The target is a PTS EIIA type-2 domain-containing protein from Liquorilactobacillus.

Target sequence: MKKIILWEPSFTVLNKASLLEAITDYLVKHGLIKDQKEAIIAINKREILGSTLIAPNLAIPHLKSYAIREAALIFVKLQNTLTDWQKDSQVERFIFTIVPEKCPVADLKMLKYFYIKLADDKKMEIFSHGSQKEIQKIL

Starting antibody Fv, with heavy (HC) and light (LC) chains each numbered sequentially: VH: EVQLVQSGAEVKKPGESLKISCKGSGYAFDFYNMGWVRQMPGKGLEWMGFISPLNSEINYAPSFQGQVTISADKSISTAYLQWSSLKASDTAMYYCARHLFPQLLGFLRSWGQGTLVTVSS VL: DIQMTQSPSSLSASVGDRVTITCRASQSDEGNVAWYQQKPGKAPKLLIYADDYLASGVPSRFSGSGSGTDFTLTISSLQPEDFATYYCQQAEEYHTTFGQGTKVEIK

Here is the predicted structure of the unmutated complex.
């Protein structure tokens, strides 16, 4: 499973739609997804089912799709906050979790290990407010 | 320290309404789903459903859909379980329980002390 | 809808015994099983989550194992404070189911 940090990337991000376009375009170019349109559809389908906010400024968009080539965690810290990710939200940190339909057992175990970190208050503080270096140590 | 404090025991008659509460403290109340669990006398644990306080989304177990109302007031960090018309079969212990992870899998880390509801004529 | 079939419904054991409780899911499960302990008059307590992760503050004599549809809680050396009822739980993001419970009694 790959782990990627995009710290204040040079994307033109104005809103949720442009963020999803920028992130999925990056992932296509890096061979992690094979169908940008289907990946955006899958992310939006998950967001309709319920909130992925895990702290005031941090969301964890997650999807399982045939459009995914390889399981990955992508931490994104934007320079500016988005106010349209969810009604009444101000979000600048995202942990995208992407999983292929037929995911190797080893990658599923790595994903389970990551989710367990979210039960740790100190790690949640680092994900929510930590530096790039601190994120690299725990992601 | 995470604490869930439930309202006190209730003795009611069939047909009466009831609203019991669960107040959370020591954590970011809005970001953790709050579940409700029924335990009838001498019986096992039954999942009733949960609420996400952040957006007031509610998920009921099929057998409890339409039988109870789950709600929350995030301004006072409190979740509620409510009946419009109690039945004798509602006699049980009711627990609130906070999910282990924010907005994720429903493992139940912290539990309230329980509220005993007795419904008899 | 995943159903959890727990066995045995009860067992008698002595202090120091190795105790094994099993839970079978009606469908394959991937890291979604938890185990709870409940003593009379008390709220349940989380022991194991995500199949095999020991919850904070739980003694190391408790362990979880299993994969697919078959899951096991093991108490390696039963202590006096371990006489209780144990529940498995299958938890999904929007749905959860408890097993029927296993009462562990002193022999």
């Amino acid at each position: 499973m790959k782990k990627i940090i995009l710290w204040e990337p040079s994307f033109t991000v104005l809103n949720k739609a442009s963020l999803l376009e920028a992130i999925t375009d990056y992932l296509v170019k890096h061979g992690l997804i094979k169908d940008q349109k289907e990946a955006i559809i899958a992310i939006n389908k998950r967001e309709i089912l319920g909130s992925t906010l895990i702290a005031p400024n941090l969301a964890i968009p997650h999807l399982k799709s045939y459009a995914i080539r390889e399981a990955a965690l992508i931490f994104v810290k934007l320079q500016n906050t988005l106010t349209d990710w969810q009604k009444d939200s101000q979000v600048e940190r995202f942990i995208f979790t992407i999983v292929p339909e037929k995911c190797p057992v080893a990658d599923l175990k790595m994903l389970k290990y990551f989710y367990i970190k979210l039960a740790d208050d100190k790690k949640m503080e680092i994900f929510s407010h930590g530096s790039q270096k601190e994120i690299q140590k725990i992601l | 320290e995470v604490q869930l404090v439930q309202s006190g025991a209730e003795v009611k008659k069939p047909g009466e309404s009831l609203k019991i509460s669960c107040k959370g403290s020591g954590y970011a109340f809005d970001f953790y789903n709050m579940g409700w669990v029924r335990q009838m006398p001498g019986k096992g644990l039954e999942w009733m459903g949960f609420i996400s306080p952040l957006n007031s989304e509610i998920n009921y177990a099929p057998s409890f859909q339409g039988q109870v109302t789950i709600s929350a007031d995030k301004s006072i960090s409190t979740a509620y379980l409510q009946w419009s018309s109690l039945k004798a079969s509602d006699t049980a212990m009711y627990y609130c329980a906070r999910h282990l992870f924010p907005q994720l899998l429903g493992f139940l880390r912290s539990w309230g002390q329980g509220t005993l509801v007795t419904v008899s004529s | 809808d995943i159903q959890m079939t727990q066995s045995p419904s009860s067992l008698s054991a002595s202090v120091g015994d190795r105790v094994t409780i099993t839970c079978r899911a009606s469908q394959s499960d991937e890291g979604n099983v938890a185990w709870y302990q409940q003593k009379p008059g008390k709220a349940p307590k989380l022991l194991i989550y995500a199949d095999d992760y020991l919850a904070s503050g739980v003694p190391s004599r408790f362990s979880g194992s299993g994969s697919g549809t078959d899951f096991t809680l093991t108490i390696s050396s039963l202590q006096p404070e371990d006489f209780a009822t144990y529940y498995c739980q299958q938890a999904e993001e929007y749905h959860t189911t408890f097993g029927q419970g296993t009462k562990v009694e002193i022999k």

All structures and effects described here come from a structural model: plausible predictions, but never measured.

Round 1. Identify the impact on binding strength of tyrosine in place of HC Phe31, arginine in place of HC Pro102 and phenylalanine in place of LC Gly31.

Prediction: Binding strength is essentially unaffected, so the starting design remains the template. In CDR-H1, Tyr31 covers target Leu53 to Pro56 as phenylalanine does. HC Arg102 adds a hydrogen bond to the target's Ile54 backbone, and LC Phe31 meets target Leu111, Lys112 and Tyr115. HC Phe101 loses target Leu118, perhaps offsetting these gains.

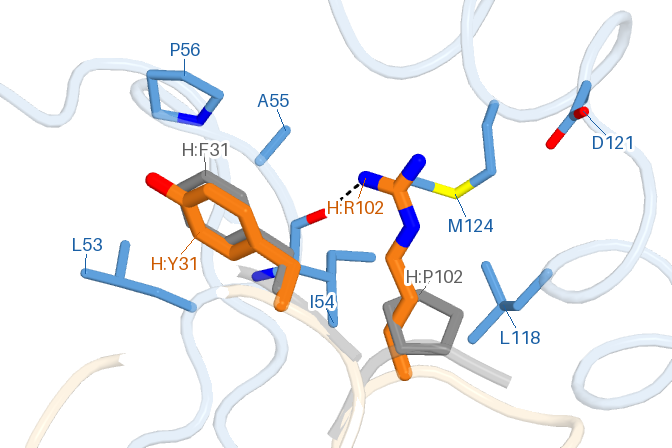
HC Tyr31 and Arg102 near target Leu53 to Pro56 and Met124, with old side chains gray, new ones orange and target residues blue. Only one of the repeated predictions is pictured each time, with dashes for its possible hydrogen bonds; the text follows the consensus of the predictions, so the two can differ.

Round 2. Could you tell me whether affinity improves with valine in place of HC Asn55, tryptophan in place of HC Phe101 and methionine in place of HC Leu104?

Prediction: No, affinity drops sharply, and the model cannot place the binder reliably. In the template's CDR-H3, Phe101 lies against the target's helical Tyr115, Ile116, Leu118 and Ala119, with Leu104 also on Tyr115. Tryptophan may be too bulky, but no mutation is isolated.

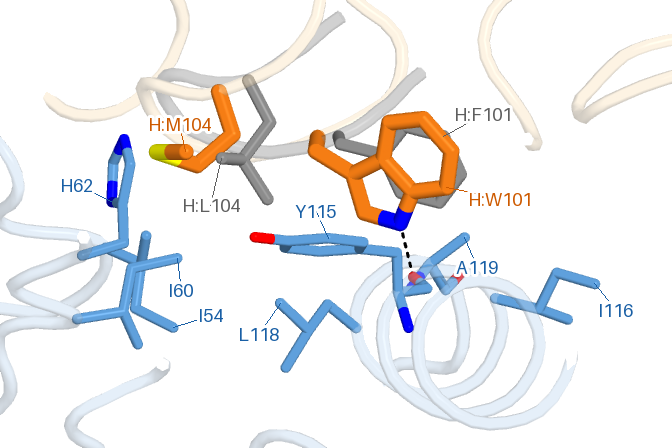
HC Trp101 and Met104 with target Tyr115, Ile116, Leu118 and Ala119.

Round 3. Does proline in place of HC Phe101, with arginine in place of HC Pro102, favour binding or disfavour it?

Prediction: Strongly disfavours it. Neither position keeps a stable contact, and LC Tyr94 loses its hydrogen bond to target Arg46. Since Arg102 is tolerated in round 1, replacing the aromatic ring with backbone-constraining proline is the likelier cause.

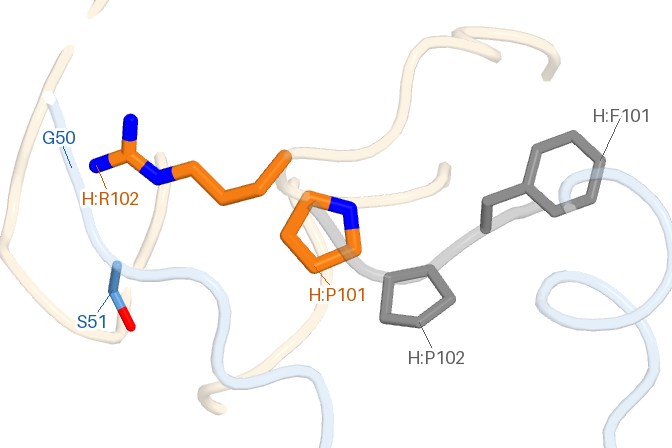
HC Pro101 and Arg102 with target Gly50 and Ser51, the old binder overlaid on the new pose.

Round 4. Do tyrosine in place of HC Phe101, proline in place of HC Leu104 and leucine in place of LC Tyr49 render the binder less effective?

Prediction: Yes, less effective. Tyr101 preserves the helix contacts, and framework Leu49 still touches target Ile116. Pro104 trades target Tyr115 for His62, possibly loosening the hydrophobic fit.

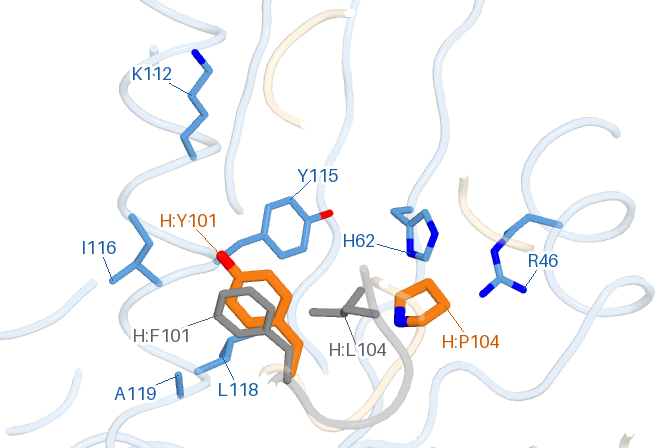
HC Tyr101 and Pro104 with target His62, Tyr115 and Ile116.

Round 5. With alanine in place of HC Phe101, glutamate in place of HC Gln103 and glycine in place of LC Tyr94, is the binder a weaker or stronger partner?

Prediction: Much weaker, it appears, with no dependable pose. Two rings vanish together, one from the target's Tyr115 helix and one from its Arg46 and Leu49, while a charge arrives at the lightly engaged HC position 103. Any could contribute.

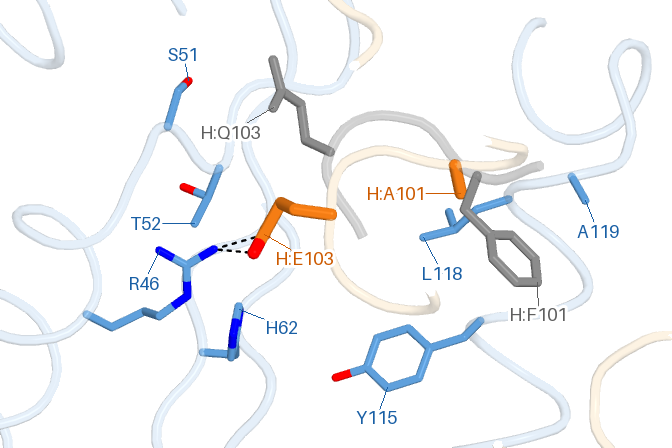
HC Ala101 and Glu103 with target Arg46, Ser51 and Tyr115.

Round 6. What happens to affinity with methionine in place of HC Phe31 and isoleucine in place of HC Pro102?

Prediction: Affinity falls steeply, and the binder's placement is uncertain. Both original residues rest on target Ile54. Their replacements are hydrophobic too, suggesting that shape or rigidity also matters.

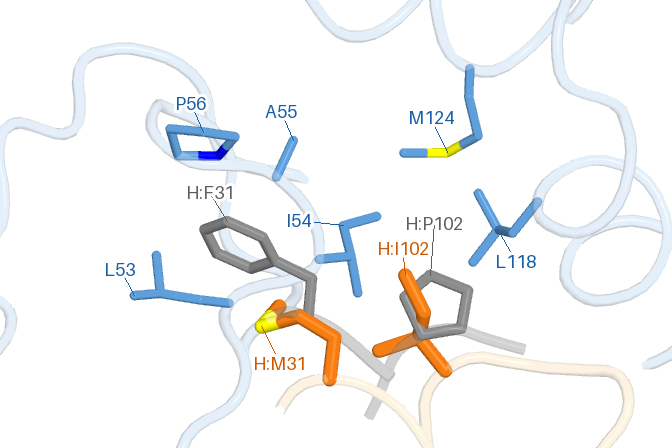
HC Met31 and Ile102 with target Leu53 to Pro56.

Round 7. Identify the impact of arginine in place of LC Gly31, phenylalanine in place of LC Tyr53 and tyrosine in place of LC Glu93.

Prediction: Binding strength decreases. Phe53 adds target Tyr113 to its contacts, but Arg31 finds no lasting partner. In CDR-L3, Tyr93 forfeits glutamate's salt bridge to target Arg46 and hydrogen bond to His62, and LC Tyr94 releases Arg46 too. These polar losses probably dominate.

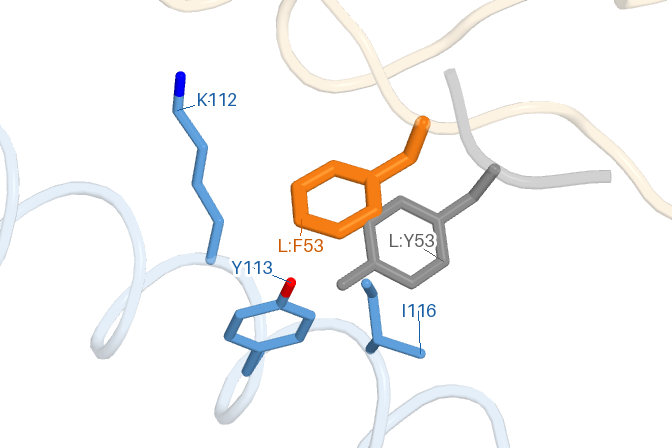
LC Phe53 with target Lys112, Tyr113 and Ile116.

Round 8. Would you tell me whether tyrosine in place of HC Phe31, isoleucine in place of HC Pro102 and phenylalanine in place of LC Tyr49 improve affinity?

Prediction: No, affinity drops sharply. Tyr31 loses target Leu53 and Ile54, and Ile102 leaves Ile54 for Tyr115, while Phe49 keeps target Ile116. Ile102, shared with round 6, may fit this site poorly.

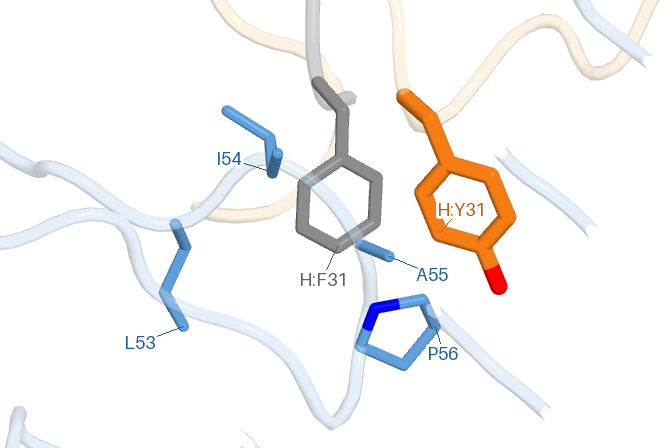
HC Tyr31 with target Leu53 to Pro56.

Round 9. Do aspartate in place of HC Asn55, phenylalanine in place of LC Gly31 and tyrosine in place of LC Asn32 favour binding or disfavour it?

Prediction: They favour it, and this variant becomes the template. In CDR-H2, Asp55 turns a glancing contact into a hydrogen bond with the target's Ser51 backbone. In CDR-L1, Tyr32 newly lies against target Lys112, whose long aliphatic stem suits a ring, while Phe31 makes no stable contact. LC Glu30 gains a salt bridge to target Lys64, and HC Pro102 reaches target Leu118 and Met124. The credit cannot be divided.

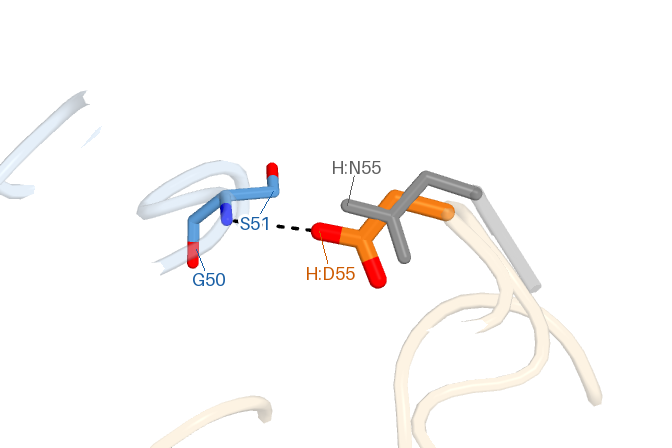
HC Asp55 with target Gly50 and Ser51.

Round 10. Do tyrosine in place of HC Phe31, aspartate in place of LC Glu93 and aspartate in place of LC Tyr94 render the binder less effective?

Prediction: Yes, far less effective. Tyr31 retains its contacts. The shorter Asp93 holds target His62 but loses the Arg46 salt bridge, and Asp94 engages neither Arg46 nor Leu49. HC Pro102 also gives up its new contacts. Negative charge alone seems insufficient without reach.

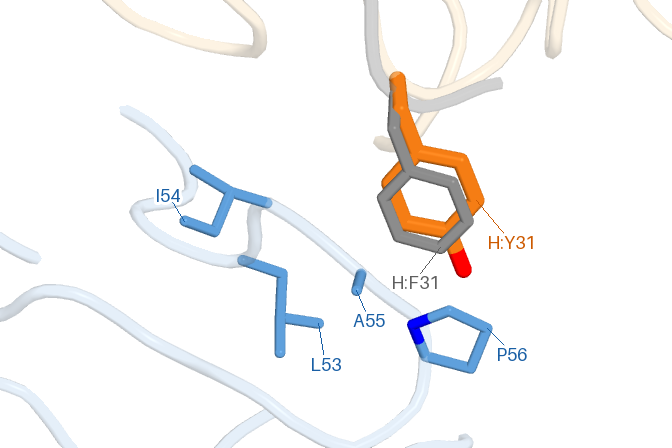
HC Tyr31 beside target Leu53, Ile54, Ala55 and Pro56.

Round 11. Is the variant with tyrosine in place of HC Phe31 and glycine in place of LC Ala91 a weaker or stronger partner?

Prediction: Weaker, it appears. Tyr31 loses target Leu53, and HC Pro102 loses target Met124. LC position 91 has no stable target contact either way, so any effect of glycine is presumably indirect, perhaps through loop flexibility.

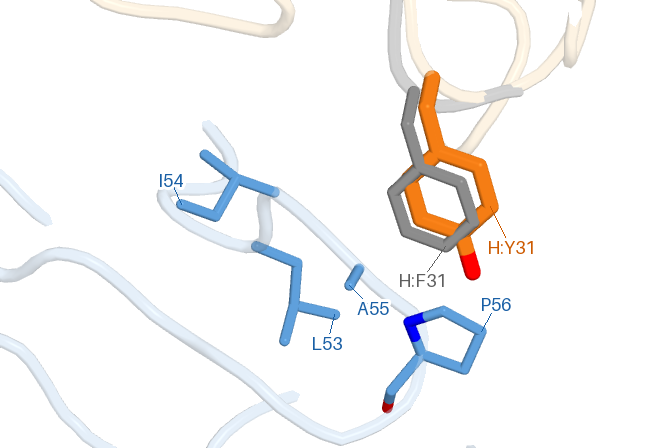
HC Tyr31 and the target loop from Leu53 to Pro56.

Round 12. What happens to affinity with glutamate in place of HC Asp55 and phenylalanine in place of LC Tyr32?

Prediction: Affinity falls. The longer Glu55 hydrogen-bonds to target Gln86 instead of the Ser51 backbone, and HC Pro102 loses target Met124. Phe32 still meets target Lys112, which points to the redirected bond, though the missing hydroxyl may matter.

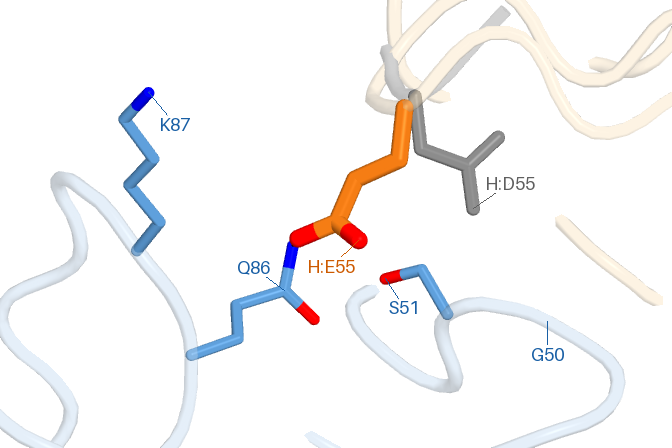
HC Glu55 with target Ser51 and Gln86.

Round 13. Identify the impact of phenylalanine in place of HC Leu104 and tryptophan in place of LC Tyr94.

Prediction: Binding strength is about the same, and the template stays. Phe104 keeps target Ile60 and exchanges Tyr115 for His62 and Leu118. Trp94 holds target Leu49 and leans on Arg46 instead of hydrogen-bonding to it. Both sites seem to accommodate large rings.

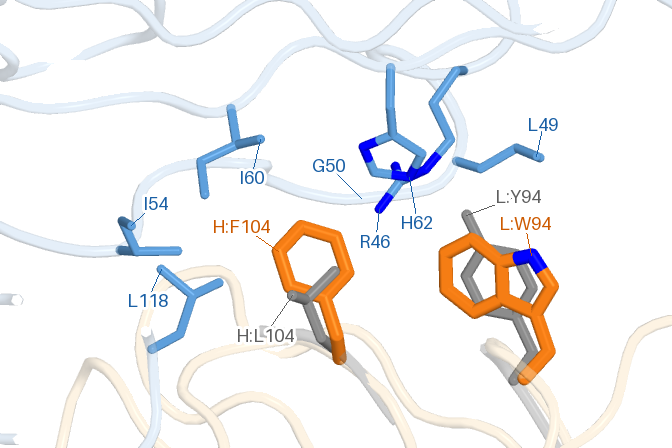
HC Phe104 and LC Trp94 with target Arg46, Leu49, Ile60 and His62.

Round 14. Could you say whether affinity improves with alanine in place of HC Leu54, isoleucine in place of LC Tyr49 and glutamate in place of LC Tyr94?

Prediction: No, affinity drops sharply. Ala54 loses target Leu53, Ile49 only grazes target Ile116, and Glu94 merely brushes target Leu49, without bonding to Arg46. Thinner hydrophobic contact at all three sites is the likely cause.

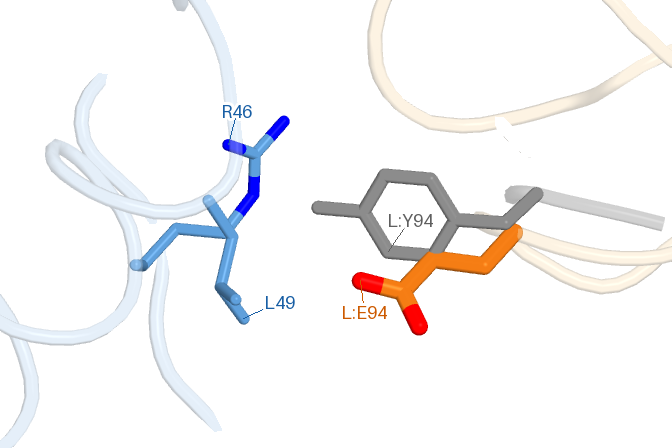
LC Glu94 with target Arg46 and Leu49.

Round 15. Does alanine in place of HC Leu54, with asparagine in place of LC Tyr49, favour binding or disfavour it?

Prediction: Strongly disfavours it, even with LC Tyr94 intact. Target Leu53 is again lost to the short alanine, and polar Asn49 scarcely reaches target Ile116. The binder shifts, shedding contacts with target Lys112, Leu118 and Met124. At least one of these positions probably needs its bulk.

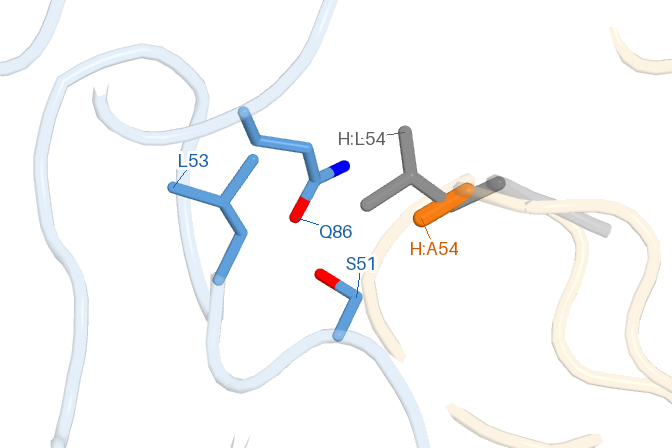
HC Ala54 with target Ser51, Leu53 and Gln86.

Round 16. Do tyrosine in place of HC Ser52 and asparagine in place of HC Glu57 render the binder less effective?

Prediction: No, more effective, and this variant becomes the template. Both CDR-H2 positions previously make little or no contact. Tyr52 now rests on target Ser51 and hydrogen-bonds to the Leu53 backbone, while Asn57 bonds to the target's Leu49 backbone. HC Gln103 adds a bond to the target's Ser51 backbone. This stretch of exposed main chain seems to suit polar partners.

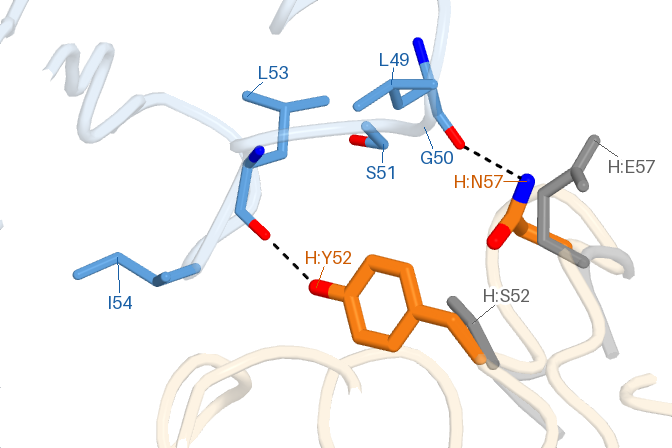
HC Tyr52 and Asn57 with target Leu49, Ser51 and Leu53.

Round 17. With aspartate in place of HC Tyr32 and valine in place of LC Ala50, is the binder a weaker or stronger partner?

Prediction: Weaker, it appears. In CDR-L2, Val50 still touches target Lys112 and Ile116 but loses the backbone hydrogen bond to Lys112, and HC Phe101 slips off target Ile116 and Leu118. Valine may crowd the helix. Asp32 makes no stable contact and might be repelled by target Asp121, which tyrosine grazes.

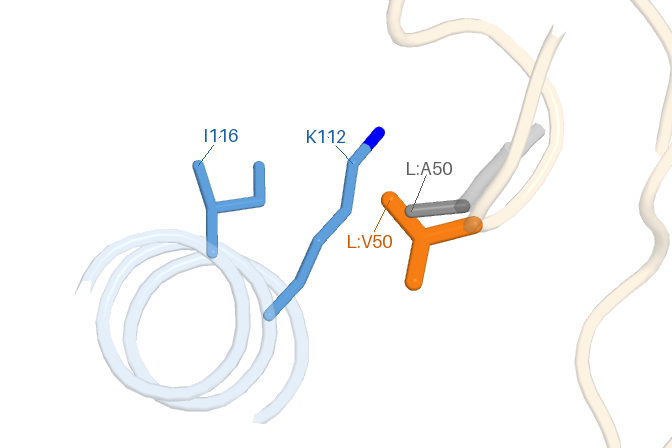
LC Val50 with target Lys112 and Ile116.

The best design is the round 16 template, predicted to bind far more strongly than the start, with a confidently modelled interface: VH: EVQLVQSGAEVKKPGESLKISCKGSGYAFDFYNMGWVRQMPGKGLEWMGFIYPLDSNINYAPSFQGQVTISADKSISTAYLQWSSLKASDTAMYYCARHLFPQLLGFLRSWGQGTLVTVSS VL: DIQMTQSPSSLSASVGDRVTITCRASQSDEFYVAWYQQKPGKAPKLLIYADDYLASGVPSRFSGSGSGTDFTLTISSLQPEDFATYYCQQAEEYHTTFGQGTKVEIK

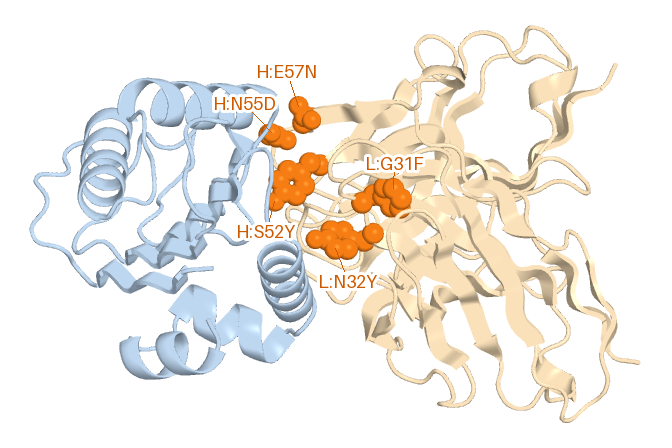
The final complex, target pale blue and binder pale orange, with side chains that differ from the start as orange spheres.

The predictions favour hydrophobic cover on two target surfaces. The Leu53 to Pro56 loop takes HC Phe31, Leu54 and Pro102, and the Lys112 to Ala119 helix takes HC Phe101 and Leu104 with LC Tyr32, Tyr49 and a small Ala50. Around these, they favour hydrogen bonds from HC Tyr52, Asp55, Asn57 and Gln103 to the target backbone at Leu49, Ser51 and Leu53. Acids pair with the target's basic residues: LC Glu93 with Arg46, LC Glu30 with Lys64, and LC Asp51 and Asp52 with Lys112. LC position 94 appears to need a large ring.

Although mutations are only tried in combination, the predictions argue against replacing HC Phe101, putting isoleucine at HC 102, shrinking HC Leu54 or LC Tyr49, changing the length of HC Asp55 or LC Glu93, and putting acids at LC 94.